Q: Which surface does this antibody Fv cover on its target, a TusA family sulfurtransferase from Sphingomonadales?

Target: MPCQAINIDARGLRCPLPALRLARAVRENGPGTYSLAADDPAATLDIPALCAERGWHLTAAGEGVFHVTVPLSPNSPSA

Starting design: VH: EVQLVESGGGLIQPGGSLRLSCVVSGFTISSYVMSWIRQAPGKGLEWVSVITRTGSTNYADSVKGRFTISRDSSQNTLYLQMNSLRAEDTAVYYCARLTDGFDAWGQGTLVTVSS VL: DIQMTQSPSPLSASVGDRVTITCQASQDVSDDLNWYQQKPGKAPKLLIHDASYLQAGVPSRFSGSGSGTDFTFTISSLQPEDIATYYCQQIGYLPFTFGGGTKVEIK

Computed backbone of the complex, before any changes:
Amino acid sequence: MPCQAINIDARGLRCPLPALRLARAVRENGPGTYSLAADDPAATLDIPALCAERGWHLTAAGEGVFHVTVPLSPNSPSA
Amino acid sequence: EVQLVESGGGLIQPGGSLRLSCVVSGFTISSYVMSWIRQAPGKGLEWVSVITRTGSTNYADSVKGRFTISRDSSQNTLYLQMNSLRAEDTAVYYCARLTDGFDAWGQGTLVTVSS
Amino acid sequence: DIQMTQSPSPLSASVGDRVTITCQASQDVSDDLNWYQQKPGKAPKLLIHDASYLQAGVPSRFSGSGSGTDFTFTISSLQPEDIATYYCQQIGYLPFTFGGGTKVEIK
């Protein structure tokens, strides 16, 4: 299996859409690394909040790109 | 048990204002994306507004500038402030929780805008 | 805005029939397509999310398929309690948009 990050292009999308796209990608692809591109300013609040809620690691953020690592063993998610 | 209970609907003249409330139980409102969805009598469903976990909001173009979605986490309640009401705003208004889809809905509250 | 076109509307069928409803999006929405059932006087109920995933407690006679622009909802064997209006909805783009609905009636 390739270990490359899964890229999600959510540029031009308004919140809550970038967070929804990330959550769906994780559901479909499982543990691994994800690169989310999102330029709605509200994403700078919404993406970290989603990651904190789900136990996903926001490993870098800047220039409208969010790098997220989803662990093999999920934390106790709210959902 | 997840419950959503809307209130505040009624008959109002065009140009008037109403505030809808949705009291939720069985989950913490600020942990979920919440939305208002409306249905004109005998018609289909129309999305109205959304508020995210962190309080960011978006609106359908038809209500932008007239309606305001908000919440009070201490009361576990979602609100819709509706100003400058028009006849075309007549509908049953549903409060709904968004996860993978709108997976929990209230019973709806009827707003009628008529002279 | 993304238009969601449902067909047929309305639909009449007999108990036991296979019922198929289609939903076409005016733009590619990937798998971000949900199906709802609404019985008279009630709020909608989510049946299927992400085009094909059944919600917990939903009978297995309900199914969904498709991706992109063309989606299908199927009731494998229509039951009397399935009299309802069915809506598709895309949540891939704002505004979230619903199809016009398909009222399913028993002959």

A: It covers a loop from Leu13 to Pro16, a helix bearing Leu17, Leu20, Arg21, Arg24 and Arg27, and another helical stretch around Leu45 and Glu53. Numbering is sequential along each chain. Binder positions are marked VH or VL, and other residues are the target's. All structures and binding changes here are computed, not measured.

Q: VL Gly92 hydrogen-bonds to Arg21 through its backbone. Would you expect VL p.Gly92Glu to help engagement?

A: Yes, it is predicted to help, and it becomes the working design. Glutamate keeps that bond and adds salt bridges to Arg21 and Arg24, probably complementing this positive patch. VL Asp31 gains a bridge to Arg24, while VL Asp32 loses one to Arg21.

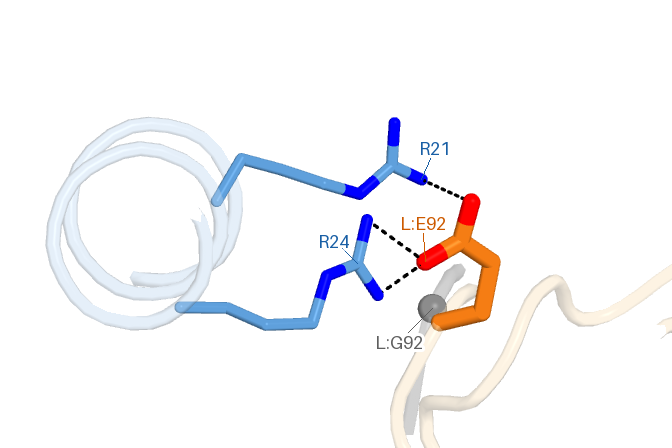
VL p.Gly92Glu beside Arg21 and Arg24, with the old side chain gray, the new one orange and target residues blue. Dashes in these pictures mark polar contacts in a single prediction; the discussion ignores those that don't recur across predictions.

Q: VL Ser30 grazes Arg24. Is VL p.Ser30Pro worth ordering over the working design?

A: No, predicted binding drops. Proline makes no lasting contact. So little is lost that backbone strain in CDR-L1 may be the cause.

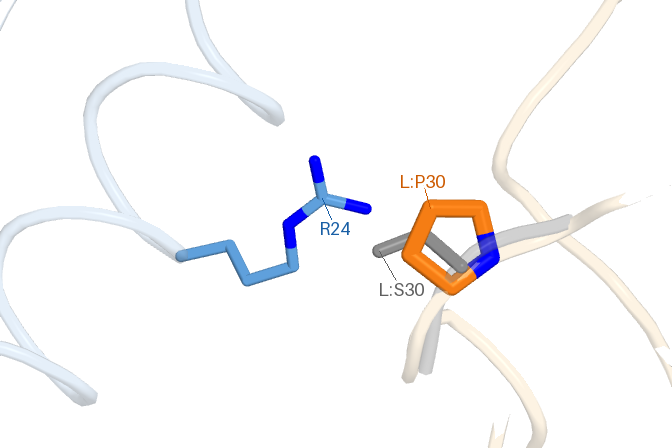
VL p.Ser30Pro with Arg24.

Q: VH Asn58 hydrogen-bonds to Arg14 and the Cys15 backbone. What would you anticipate from VH p.Asn58Ile?

A: A large predicted decline. Isoleucine only brushes Arg14, Cys15 and Pro16. Its side chain cannot hydrogen-bond, which probably removes an anchor on this loop.

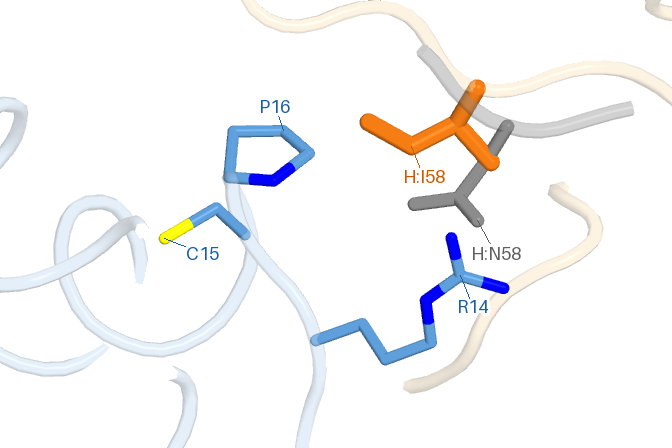
VH p.Asn58Ile with Arg14, Cys15 and Pro16.

Q: VL Tyr93 rests against Leu13. Could VL p.Tyr93Glu tighten the hold?

A: No, the modelled hold loosens. Glutamate leaves Leu13 and just skims Leu17, and the VL Asp31 bridge to Arg24 disappears. A charge seems a poor substitute for a ring beside these leucines.

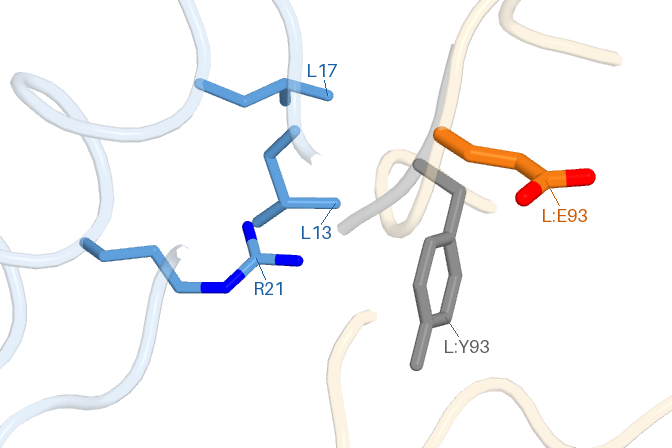
VL p.Tyr93Glu with Leu13, Leu17 and Arg21.

Q: VH Thr99, in CDR-H3, scarcely reaches Leu20. Should VH p.Thr99Glu help?

A: Yes, the prediction improves, and the mutation is carried forward. Glutamate forms a salt bridge with Arg54, while VH Ser56 gains packing on Cys15 and VL Phe96 on Pro16. Either the bridge or this resettling could account for the gain.

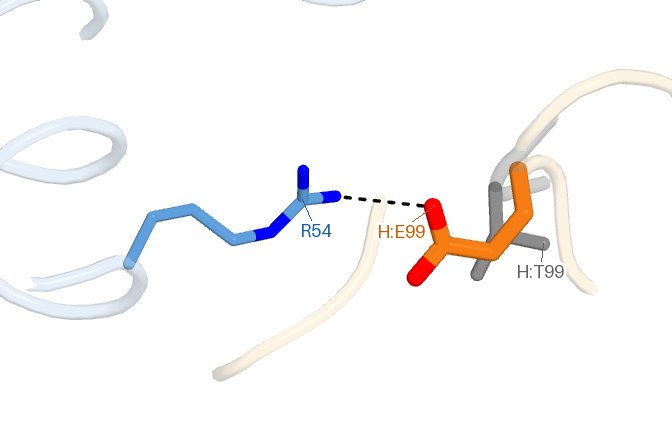
VH p.Thr99Glu with Arg54.

Q: VH Leu98 packs against Leu20. Does VH p.Leu98Ile bind better or worse?

A: Better, by prediction, so it joins the working design. Isoleucine still meets Leu20, while VH Arg53 now reaches Leu50 and VL Leu94 reaches Pro16. Its different branching may seat the binder more snugly.

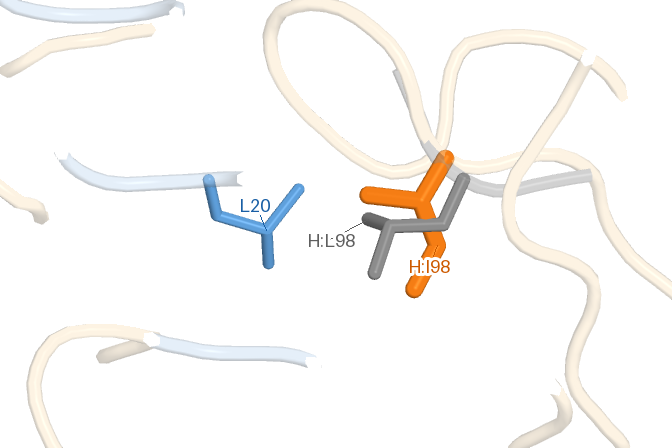
VH p.Leu98Ile with Leu20.

Q: VH Tyr32 has no stable contact, VH Thr54 touches Leu45 and hydrogen-bonds to Asp46, VH Ser56 lies against Cys15, and VL Asp32 bridges to Arg24. What would you anticipate from VH p.Tyr32Asn, p.Thr54Ala and p.Ser56Asn with VL p.Asp32Tyr?

A: A predicted improvement, and all four are kept. VH Asn56 hydrogen-bonds to Asp46 and the Ala42 backbone, and VH Ala54 packs on Leu45 and Asp46. VL Tyr32 lies against Arg21 and Arg24, hydrogen-bonding to the former. VH Asn32 makes no steady contact. Elsewhere, VL Asp50 gains a bridge to Arg24 and VH Asn58 loses its Arg14 bond. The new bonds and packing plausibly help, but no single mutation can be credited.

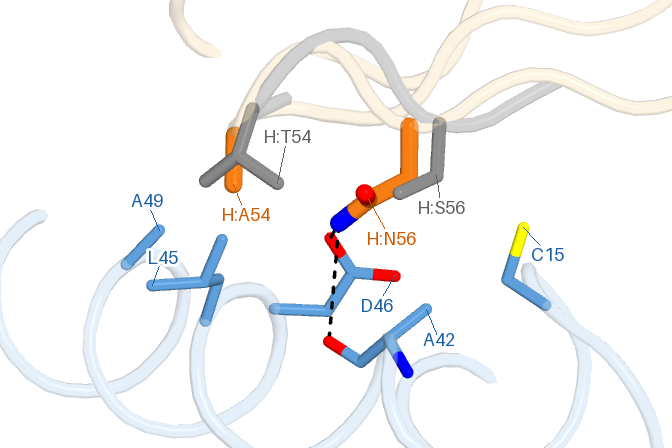
VH p.Ser56Asn and p.Thr54Ala with Cys15, Ala42, Leu45, Asp46 and Ala49.

Q: VH Ser31 hydrogen-bonds to Glu53, VH Arg53 packs on Ala49 and Leu50 near Arg54, VH Ile98 meets Leu20, and VL Pro95 grazes Arg14. Could VH p.Ser31Arg, p.Arg53His and p.Ile98Phe with VL p.Pro95Glu give a tighter hold?

A: No, a looser one is predicted. VH Arg31 bridges to Glu53, VH His53 keeps the packing without the like-charge pairing, VH Phe98 stays on Leu20, and VL Glu95 has no steady partner. These contacts do not explain the decline. Added bulk or the loss of a loop-shaping proline might.

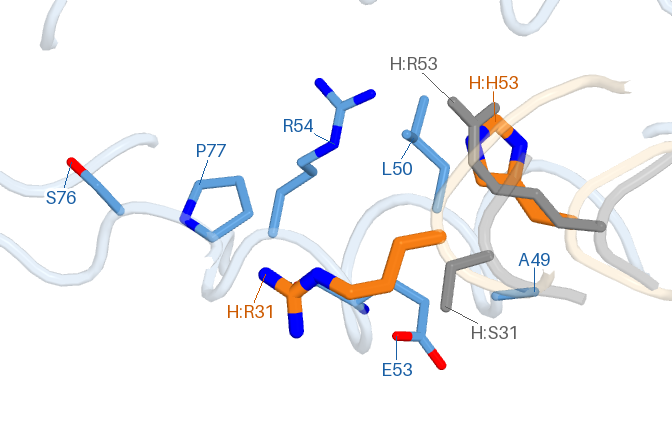
VH p.Arg53His and p.Ser31Arg with Ala49, Leu50, Glu53 and Arg54.

Q: VH Asp100 forms a salt bridge with Arg27. Would you expect VH p.Asp100Glu to help?

A: No, predicted engagement seems unaffected, so aspartate stays. Glutamate touches Arg27 without the bridge, suggesting that this pairing is not essential.

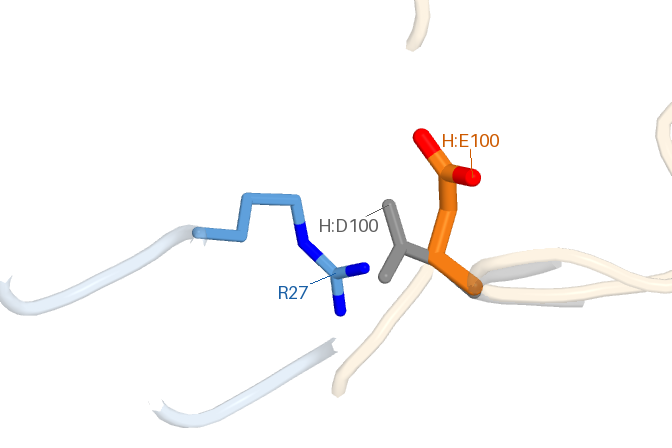
VH p.Asp100Glu with Arg27.

Q: VH Glu99 now only brushes Leu20. Is VH p.Glu99Gly better or worse?

A: Neither, the prediction is about the same, and glutamate stays. Glycine also brushes Leu20, though VL Leu94 loses Pro16. The Arg54 bridge is already absent from the working design, so this side chain probably has little to lose.

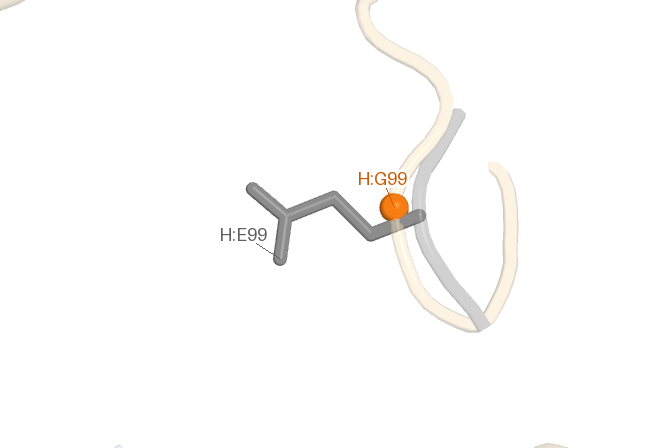
Close-up of VH p.Glu99Gly, with no target residue near enough to draw.

Q: What would you anticipate from VH p.Ser31Lys alone, given the serine's hydrogen bond to Glu53?

A: Essentially no predicted change, and serine is retained. Lysine packs against Glu53 with neither a hydrogen bond nor a salt bridge. Bringing opposite charges close apparently isn't enough here.

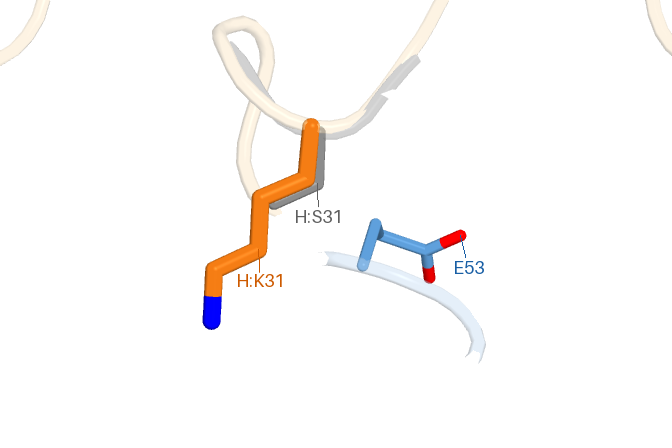
VH p.Ser31Lys with Glu53.

Q: VH Ile98 meets Leu20, VL Asp31 bridges to Arg24, VL Tyr32 hydrogen-bonds to Arg21, and VL Asp50 bridges to Arg24 and Arg27. Could VH p.Ile98Trp with VL p.Asp31Thr, p.Tyr32Phe and p.Asp50Trp tighten the hold?

A: No, the computed hold is looser. VH Trp98 stays on Leu20, VL Thr31 loses contact, VL Phe32 keeps only Arg24, and VL Trp50 lies across Arg24, Arg27 and Glu28. Stripping polar partners from the arginines is a likely cost, though the four effects cannot be separated.

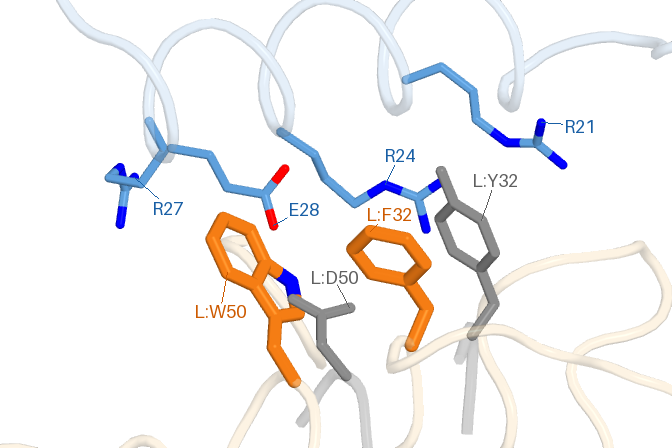
VL p.Asp50Trp and p.Tyr32Phe with Arg21, Arg24, Arg27 and Glu28.

Q: VH Thr52 packs on Cys15 and Pro16 and hydrogen-bonds to Asp46. VH Asn58 bonds to the Cys15 backbone, VL Tyr32 covers Arg21 and Arg24, and framework VL His49 grazes Arg27. Should VH p.Thr52Lys and p.Asn58Tyr with VL p.Tyr32Glu and p.His49Asp help?

A: No, they are predicted to hinder engagement severely. The complex cannot be modelled with confidence, so its contacts are unknown. Larger side chains may crowd the Cys15 loop, but that is conjecture.

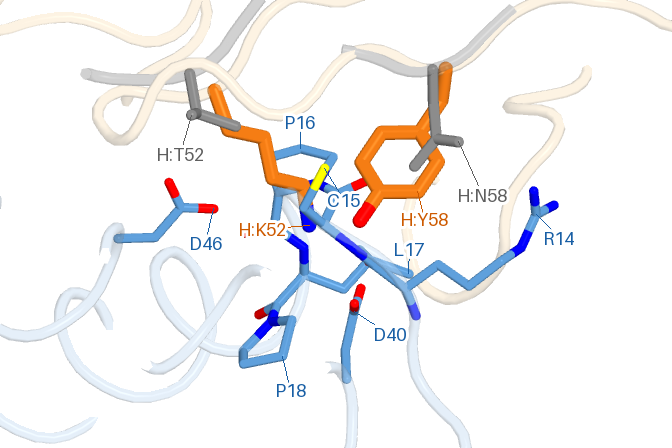
VH p.Thr52Lys and p.Asn58Tyr, laid onto the earlier design's pose, with Arg14, Cys15, Pro16 and Asp46.

Q: VH Ala54 packs on Leu45 and Asp46, VH Asn56 bonds to Ala42 and Asp46, VL Glu92 bridges to Arg21, and VL Tyr93 rests on Leu13. Is a candidate with VH p.Ala54Gly and p.Asn56Asp plus VL p.Glu92Ile and p.Tyr93Gln worth ordering?

A: No, predicted binding drops. VH Gly54 trades packing for a backbone bond to Asp46, and VH Asp56 loses both hydrogen bonds while placing an acid near Asp46. VL Ile92 keeps only its backbone bond to Arg21, and VL Gln93 leaves Leu13. Any of these could contribute.

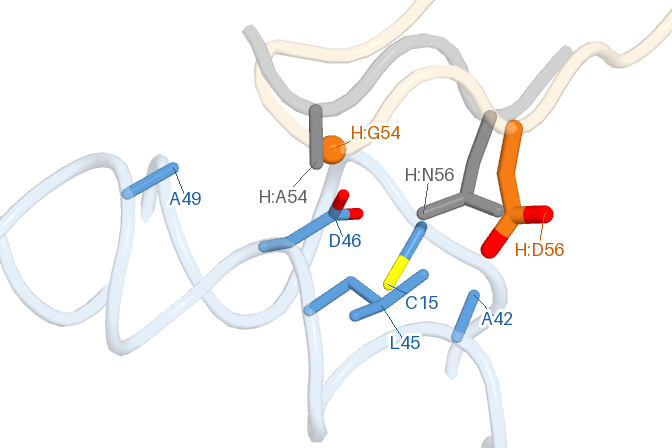
VH p.Asn56Asp and p.Ala54Gly with Cys15, Ala42, Leu45, Asp46 and Ala49.

Q: VL Tyr53, in CDR-L2, just reaches Glu28. What would you anticipate from VL p.Tyr53Thr?

A: Essentially no change in the prediction, so tyrosine remains. Threonine makes no stable contact, and this position appears peripheral.

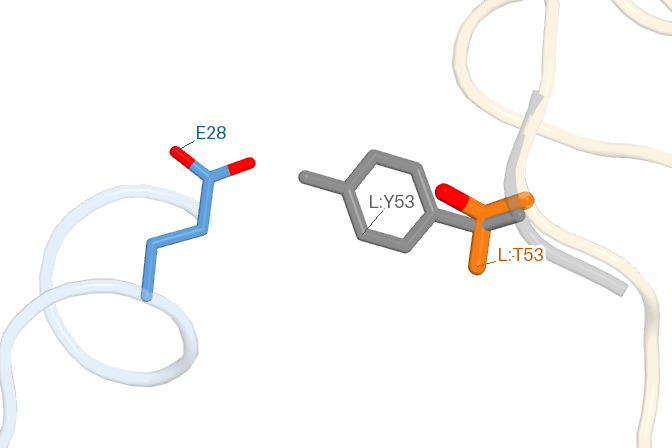
VL p.Tyr53Thr with Glu28.

Q: VL Asp50 bridges to Arg24 and Arg27, close to the like-charged Glu28. Could VL p.Asp50Glu tighten the hold?

A: No, the predicted hold stays similar, and aspartate is kept. Glutamate makes the same contacts, so either acid seems to fit.

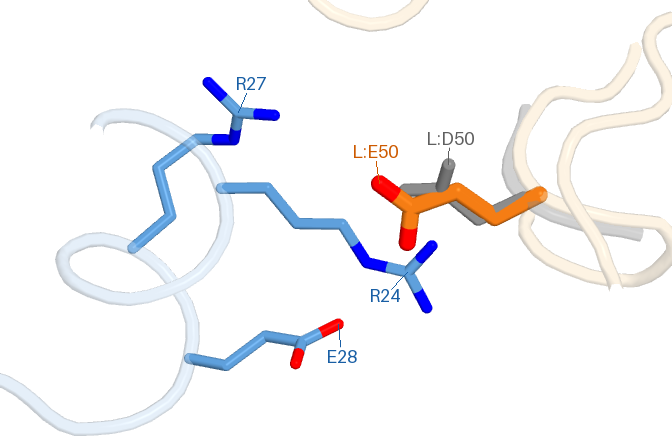
VL p.Asp50Glu with Arg24, Arg27 and Glu28.

Q: Which design is best overall?

A: The seventh candidate, which is predicted to bind far better than the start and has a confidently modelled interface. It carries VH p.Tyr32Asn, p.Thr54Ala, p.Ser56Asn, p.Leu98Ile and p.Thr99Glu, with VL p.Asp32Tyr and p.Gly92Glu.

Final design: VH: EVQLVESGGGLIQPGGSLRLSCVVSGFTISSNVMSWIRQAPGKGLEWVSVITRAGNTNYADSVKGRFTISRDSSQNTLYLQMNSLRAEDTAVYYCARIEDGFDAWGQGTLVTVSS VL: DIQMTQSPSPLSASVGDRVTITCQASQDVSDYLNWYQQKPGKAPKLLIHDASYLQAGVPSRFSGSGSGTDFTFTISSLQPEDIATYYCQQIEYLPFTFGGGTKVEIK

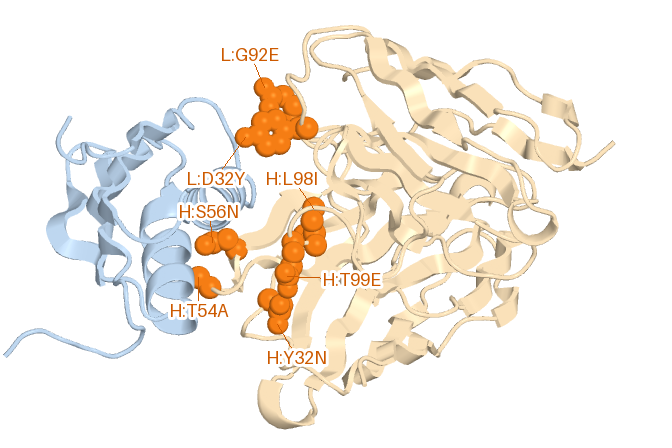
The whole final complex, with the target pale blue, the binder pale orange and side chains that differ from the start as orange spheres.

Q: What does this target want from a binder?

A: The predictions favor acids at VL 31, 50 and 92 facing Arg21, Arg24 and Arg27, with VL Tyr32 packed alongside. Around Cys15, Ala42 and Asp46, they favor compact hydrogen-bonding residues, namely VH Thr52, VH Asn56 and especially VH Asn58, beside a small VH Ala54. The nonpolar patches suit VH Ile98 on Leu20, VL Tyr93 on Leu13, and VL Leu94 and VL Phe96 around Pro16. VH 31, 99 and 100 and VL 53 tolerate the replacements tried in the best design.

They argue against losing the hydrogen bonding of VH Asn58, replacing the ring at VL 93 with an acid, or putting proline at VL 30. Aromatics at VH 98, bulk at VH 52 and removal of the VL acids also look unfavorable, though that evidence comes only from combined mutations.